Biochemist: A tryptophan in a helix stands out at this site on our target, a DUF7793 domain-containing protein from Oceanospirillales.

The target sequence is: MAMGDRPVSWLTEDGILCHDLTGYRHLSMDLIRYLSRQHVLLTDGRPARVMVLADDLLTVDFEVQLFASRAWVSKLIASLAVVCHSFVIQHLTSMFISYHAPSYPVRVFTCRQEAEDWSRSVTEPDKR

The starting nanobody is: QVQLQESGGGLVQPGGSLRLSCAASGDTSDVFLNGWYRQAPGHQRELVAVKFDEDFADYTESVKGRFTISRDNARKMVYLQMNSLKPEDTAVYYCNAGSVSGPNRLKGWRPYWGQGTQVTVSS

Predicted starting complex, target first:
């Protein structure tokens, strides 16, 4: 457990909502609750392209996988980029895509810049 | 096209309770009631409570355990039960909602705010 520290969340100039989970080894429902509140705080409840820095994550609560497939999450998340080098998290993300088939694009990256570039390209039908 | 109307505010003594209501009217088919914000004189508007779905809500730390948010999606209502009120809860409370129209959710999102309801906690 982090000693009073919370993940850093911010909104980039072009509207990407970023969560830095550095230092967090486990993705719990409590952490998801906090990140969801940060989403509303930073965007006033607006849908956003989301990028998560997840290099230190090792495990995810079973309830979190069910939570991530809920309909209201699809209303808030326009796209999800996961930045990590962990093979476990990469596999869990692939399984999430396969089993829950989210209505928003989800993709895993090992390079933060590529994740940002991809996020900027998603859901922009009026731009080429 | 969407209007939000808050009600239920008033003057109450410390330790008292109030229940705020927010009704959405107009073209509400695509409207999602997010929750409650408040603004005290000289301060920025702050998030108080948000309801994500039937089983999932969150609150700002100063009101945890005292306030409860609930929502009736069929009637397009959101409520805030406020117990154990303190003078620092004095503020105008605003209901917030959003809607999304069209194929691009990023461009088609619109926020809606109510006019606010005054809550005053003083002895």
């Amino acid at each position: 457990m982090a000693m009073g520290d919370r993940p850093v969340s911010w909104l980039t100039e072009d509207g990407i909502l970023c969560h830095d989970l550095t230092g967090y080894r486990h993705l719990s429902m409590d952490l998801i609750r906090y990140l969801s509140r940060q989403h509303v705080l930073l965007t006033d409840g607006r849908p956003a392209r989301v990028m998560v820095l997840a290099d230190d994550l090792l495990t995810v609560d079973f309830e979190v996988q069910l939570f991530a497939s809920r309909a209201w999450v699809s209303k808030l998340i326009a796209s999800l980029a996961v930045v990590c080098h962990s093979f476990v998290i990469q596999h869990l993300t692939s399984m999430f895509i396969s089993y829950h088939a989210p209505s928003y694009p989800v993709r895993v990256f090992t390079c933060r810049q590529e994740a940002e570039d991809w996020s900027r390209s998603v859901t922009e039908p009026d731009k080429r | 096209q969407v209007q939000l109307q808050e009600s239920g505010g008033g003057l109450v003594q410390p330790g008292g309770s109030l229940r705020l209501s927010c009704a959405a009217s107009g073209d509400t088919s695509d409207v999602f009631l997010n929750g409650w914000y408040r603004q005290a004189p000289g301060h920025q508007r702050e998030l108080v409570a948000v309801k994500f779905d039937e089983d999932f809500a969150d609150y700002t730390e100063s009101v945890k355990g005292r306030f409860t948010i609930s929502r009736d999606n069929a009637r397009k209502m959101v409520y805030l039960q406020m117990n154990s009120l303190k003078p620092e809860d004095t503020a105008v409370y605003y209901c917030n909602a959003g809607s999304v129209s069209g194929p691009n959710r990023l461009k088609g999102w619109r926020p809606y705010w109510g006019q606010g309801t005054q809550v005053t906690v003083s002895s």

Structural biologist: That is target W72. Numbering runs sequentially along each chain, without an antibody scheme. All structures and binding effects here are computed, not measured.

Biochemist: What does F56→L + R105→Y do to the nanobody?

Structural biologist: The pair is predicted to weaken binding. In CDR2, leucine keeps target R33 and F67 and gains M29, but loses S36 and W72. In CDR3, tyrosine lacks arginine's hydrogen bonds to the target backbone at S74 and I77. Either loss could matter.

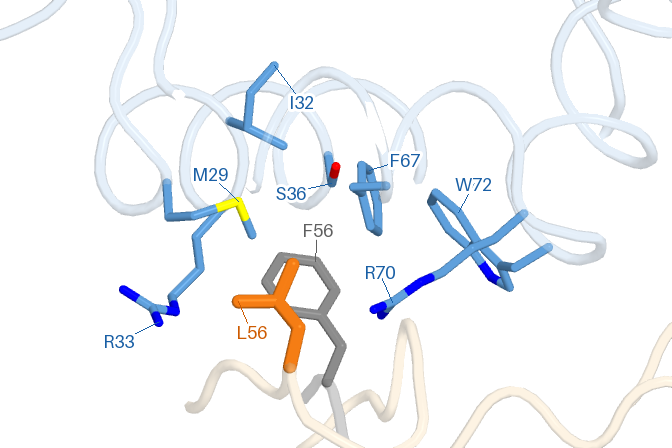
F56→L near target R33, F67 and W72, with the old side chain gray, the new orange and target residues blue. Dashes in these pictures mark polar contacts in a single prediction; the text follows the consensus of the predictions, so the two can differ.

Biochemist: And V50→P + N96→D + L106→R?

Structural biologist: Predicted affinity is far lower, with no reliable pose. In the parent, our best design so far, V50 touches target V40, N96 grazes D44 and L106 lies against R49. Proline may distort the strand, and both new charges could meet like charges.

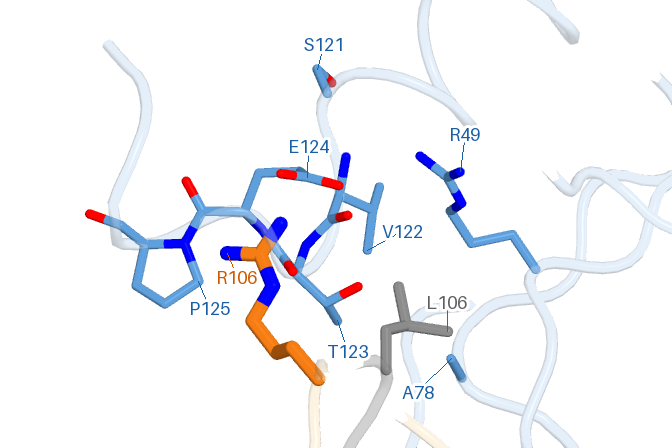
L106→R overlaid on the parent's pose, near target R49, A78 and T123.

Biochemist: What about F52→L + G98→I + P111→G?

Structural biologist: Predicted affinity is higher, making this the parent. Leucine keeps target W72 but gives up S36, V40 and L76, while binder F32 gains W72, K75 and L76. I98 adds contact with target G45, and neither residue at 111 has a steady partner. No single edit can take the credit.

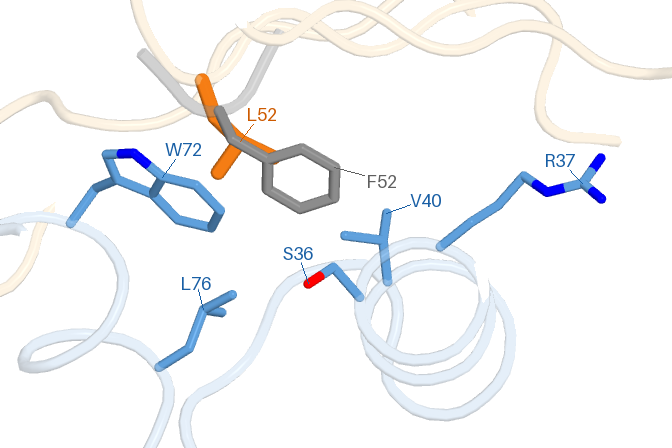
F52→L beside target S36, V40, W72 and L76.

Biochemist: R105→P on its own?

Structural biologist: It is predicted to strengthen binding and carries forward. Arginine's hydrogen bonds to the target disappear, leaving proline against target P47, while binder L33 picks up G45. Proline may stiffen CDR3 in a useful shape, outweighing the lost bonds.

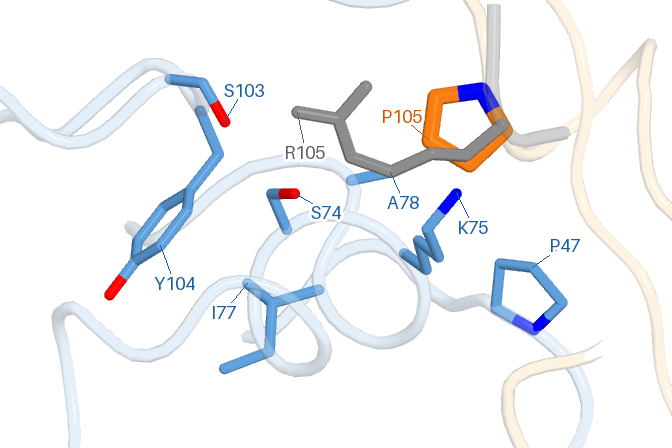
R105→P near target P47, S74 and K75.

Biochemist: How does L33→F + N96→S + L106→Y fare?

Structural biologist: Predicted affinity is essentially unchanged, so the parent stays. F33 adds target V40, and position 96 still lacks a steady contact. Tyrosine hydrogen-bonds to target R49 but loses leucine's packing on P47, A48 and A78. Gains and losses may cancel.

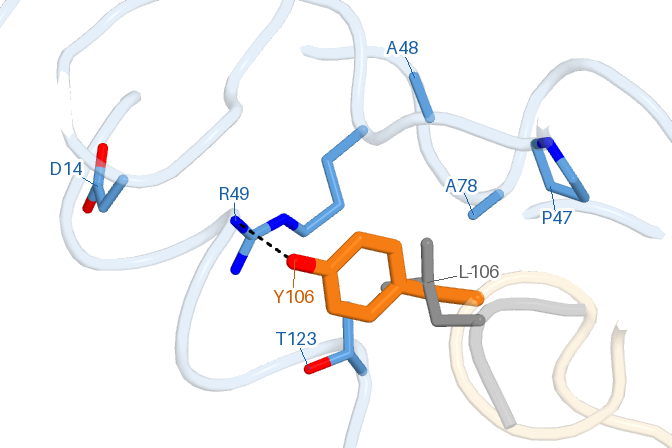
L106→Y near target P47, R49 and T123.

Biochemist: Then L33→I + L52→F + G111→R?

Structural biologist: Together they are predicted to weaken binding. I33 trades target G45 for L76, F52 regains S36, V40 and L76, and R111 forms a salt bridge with D44. Binder L106 loses target R49, but these mostly richer contacts don't explain the decline.

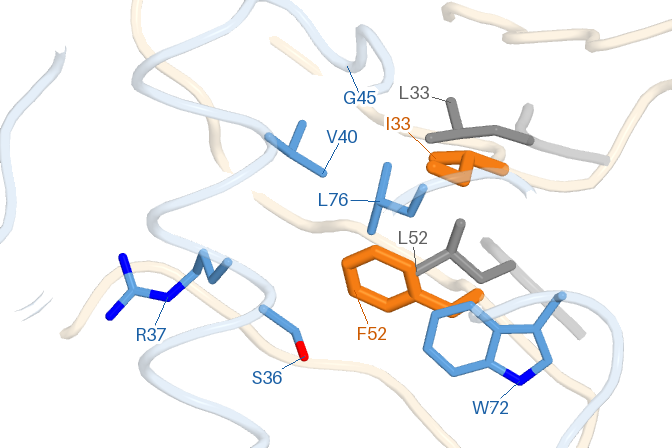
L52→F + L33→I near target V40, G45, W72 and L76.

Biochemist: What happens with W109→E?

Structural biologist: Predicted affinity drops. The CDR3 tryptophan rests against target R46 and P47, whereas glutamate finds no lasting partner. The pose shifts, and binder F32 loses W72, K75 and L76. The broad ring probably helps seat the whole nanobody.

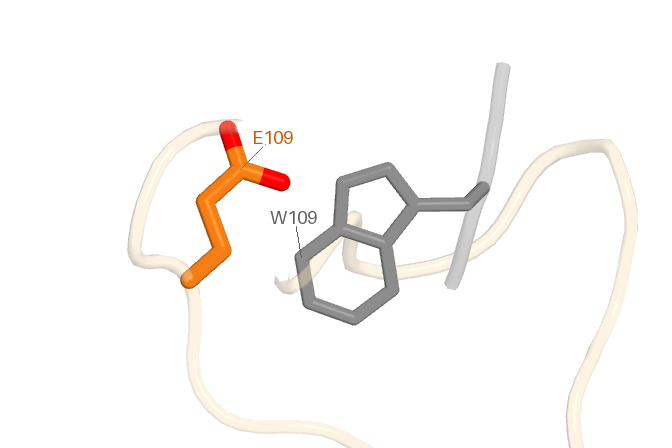
W109→E, with the old binder overlaid on the new pose.

Biochemist: And L33→D + L52→E + L106→I?

Structural biologist: That set is predicted to weaken binding sharply, and its placement is uncertain. The parent's leucines touch target G45, W72 and the stretch around P47, respectively. Burying carboxylates where leucines sat could be costly, since they must shed water.

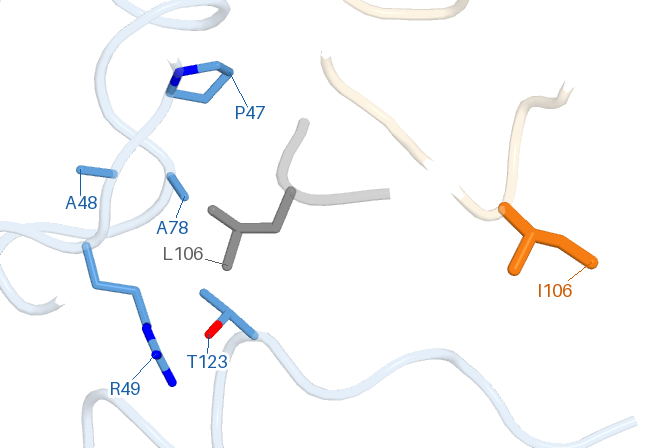
L106→I overlaid on the parent's pose, near target P47, R49 and A78.

Biochemist: What about L52→M + D53→E + L106→I?

Structural biologist: Predicted affinity holds about level, and we keep the parent. Methionine still touches target W72, and isoleucine preserves leucine's contacts, so L106→I seems an unlikely cause of the previous round's drop. E53 packs against W72 but loses aspartate's hydrogen bond to it and the salt bridge to target R70.

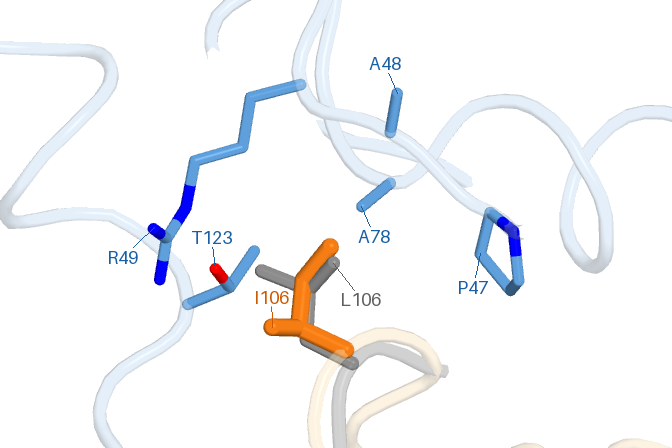
L106→I beside target P47, A48, R49 and A78.

Biochemist: I98→L?

Structural biologist: Predicted affinity is lower. Isoleucine only brushes target D44 and G45, while leucine packs against G45, so contacts don't account for it. Isoleucine's branching near the backbone may suit CDR3 better.

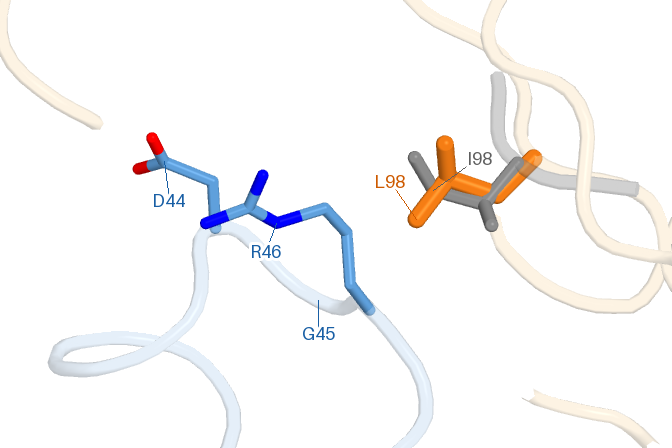
I98→L near target D44, G45 and R46.

Biochemist: What does Y59→K bring?

Structural biologist: No real change in predicted affinity, so it isn't kept. Both side chains merely graze target R37, suggesting this CDR2 position contributes little.

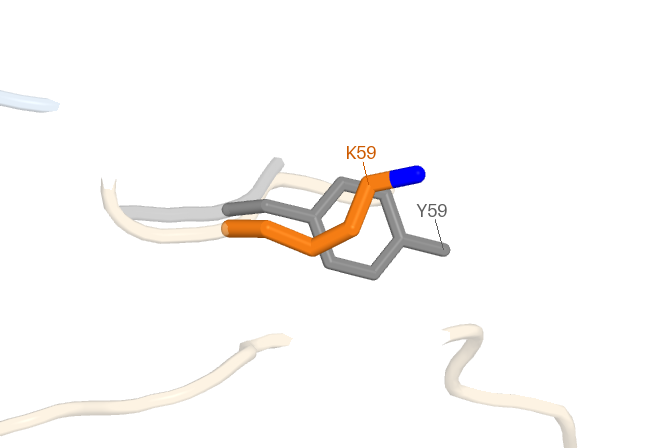
Y59→K on the binder, with no target residue close enough to draw.

Biochemist: And V100→A?

Structural biologist: It is predicted to weaken binding. Alanine still touches target K75 and even adds a hydrogen bond through its backbone. The contacts leave this unexplained, though valine's larger nonpolar surface may better cover the lysine's hydrocarbon stem.

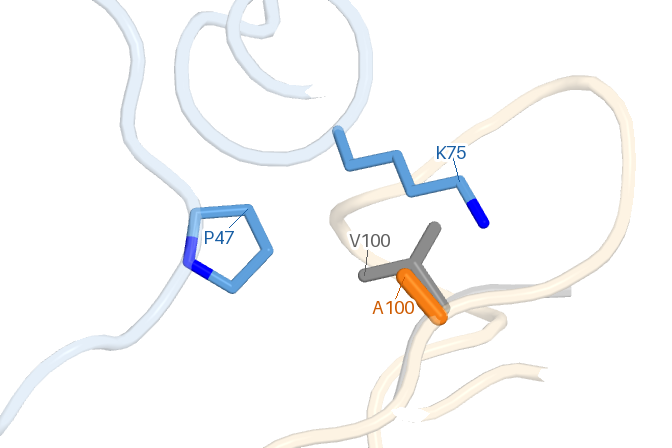
V100→A near target P47 and K75.

Biochemist: How about V50→G + F56→L + Y59→R?

Structural biologist: Predicted affinity falls steeply, with no dependable pose. Glycine removes the side chain that meets target V40, leucine replaces the ring against F67 and W72, and arginine brings positive charge near R37. Any of these could contribute.

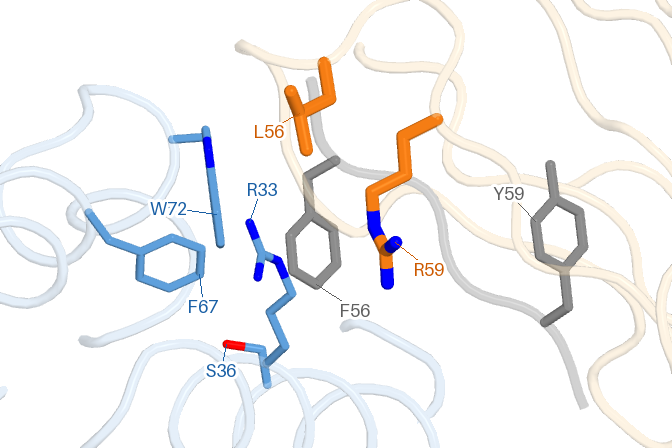
F56→L + Y59→R overlaid on the parent's pose, with target R33, S36, F67 and W72.

Biochemist: And L52→F + D55→E?

Structural biologist: This pair is predicted to strengthen binding and becomes the parent. Phenylalanine adds target S36 and V40 to W72. Aspartate hardly reaches target R70, but the longer glutamate forms a salt bridge with it. L52→F also appears in a losing round, so its own contribution is unclear.

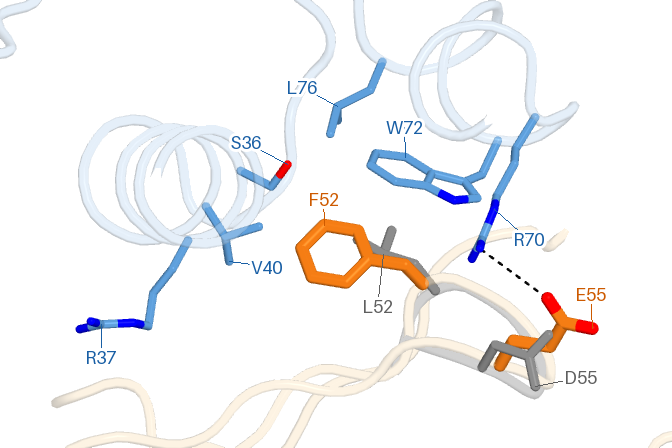
L52→F + D55→E near target S36, V40, R70 and W72.

Biochemist: What about L33→P?

Structural biologist: Predicted affinity is much lower. This CDR1 position loses target G45, as does binder I98, and binder Y37 loses target D44. Proline lacks a backbone NH and may disturb the structure supporting those contacts.

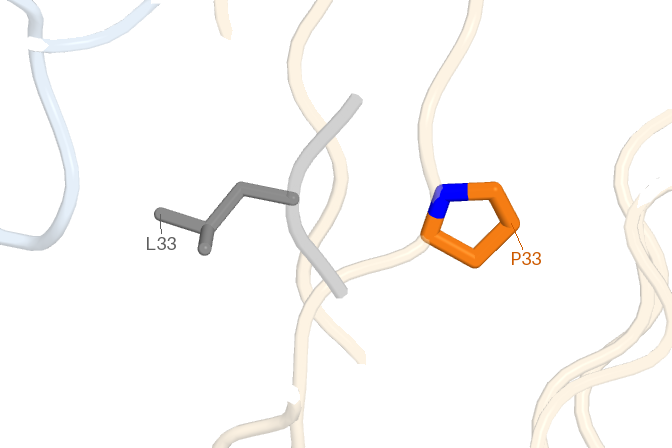
L33→P, with the old binder overlaid on the new pose.

Biochemist: Which design comes out best?

Structural biologist: The one carrying D55→E + G98→I + R105→P + P111→G, with F52 restored. Its predicted affinity is far higher than the start's, and its interface is modelled with confidence.

Its sequence is: QVQLQESGGGLVQPGGSLRLSCAASGDTSDVFLNGWYRQAPGHQRELVAVKFDEEFADYTESVKGRFTISRDNARKMVYLQMNSLKPEDTAVYYCNAISVSGPNPLKGWRGYWGQGTQVTVSS

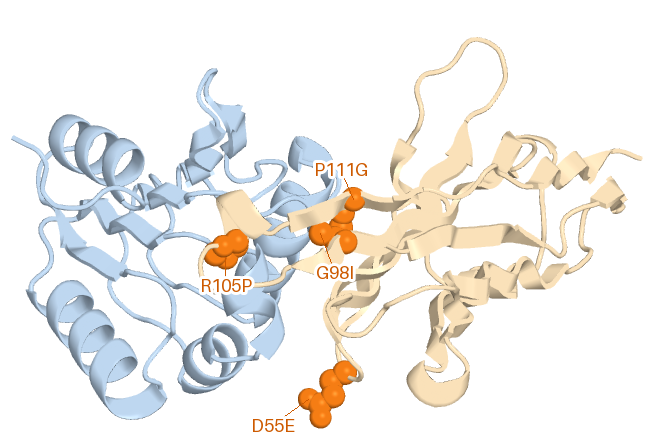
The final complex, with the target pale blue, the binder pale orange and side chains that differ from the start as orange spheres.

Biochemist: So what does this target want from a binder?

Structural biologist: The predictions favor nonpolar cover around target W72, supplied by binder F32, F52 and F56, with V50 against target V40. Position 52 also accommodates leucine or methionine. Acidic side chains border that patch: binder D53 and E55 pair with target R70, and D58 with target R37.

Along the target loop from D44 to R49, they favor a large ring at binder 109, proline at 105, isoleucine at 98 and aliphatic side chains such as leucine at 33 and 106. Valine at 100 covers target K75.

Avoid proline at binder 33, glutamate at 109, leucine at 98 and alanine at 100, each predicted to weaken binding by itself. Acids at 33 or 52, proline or glycine at 50, arginine at 106 and leucine at 56 are suspect too, though they appear only alongside other edits.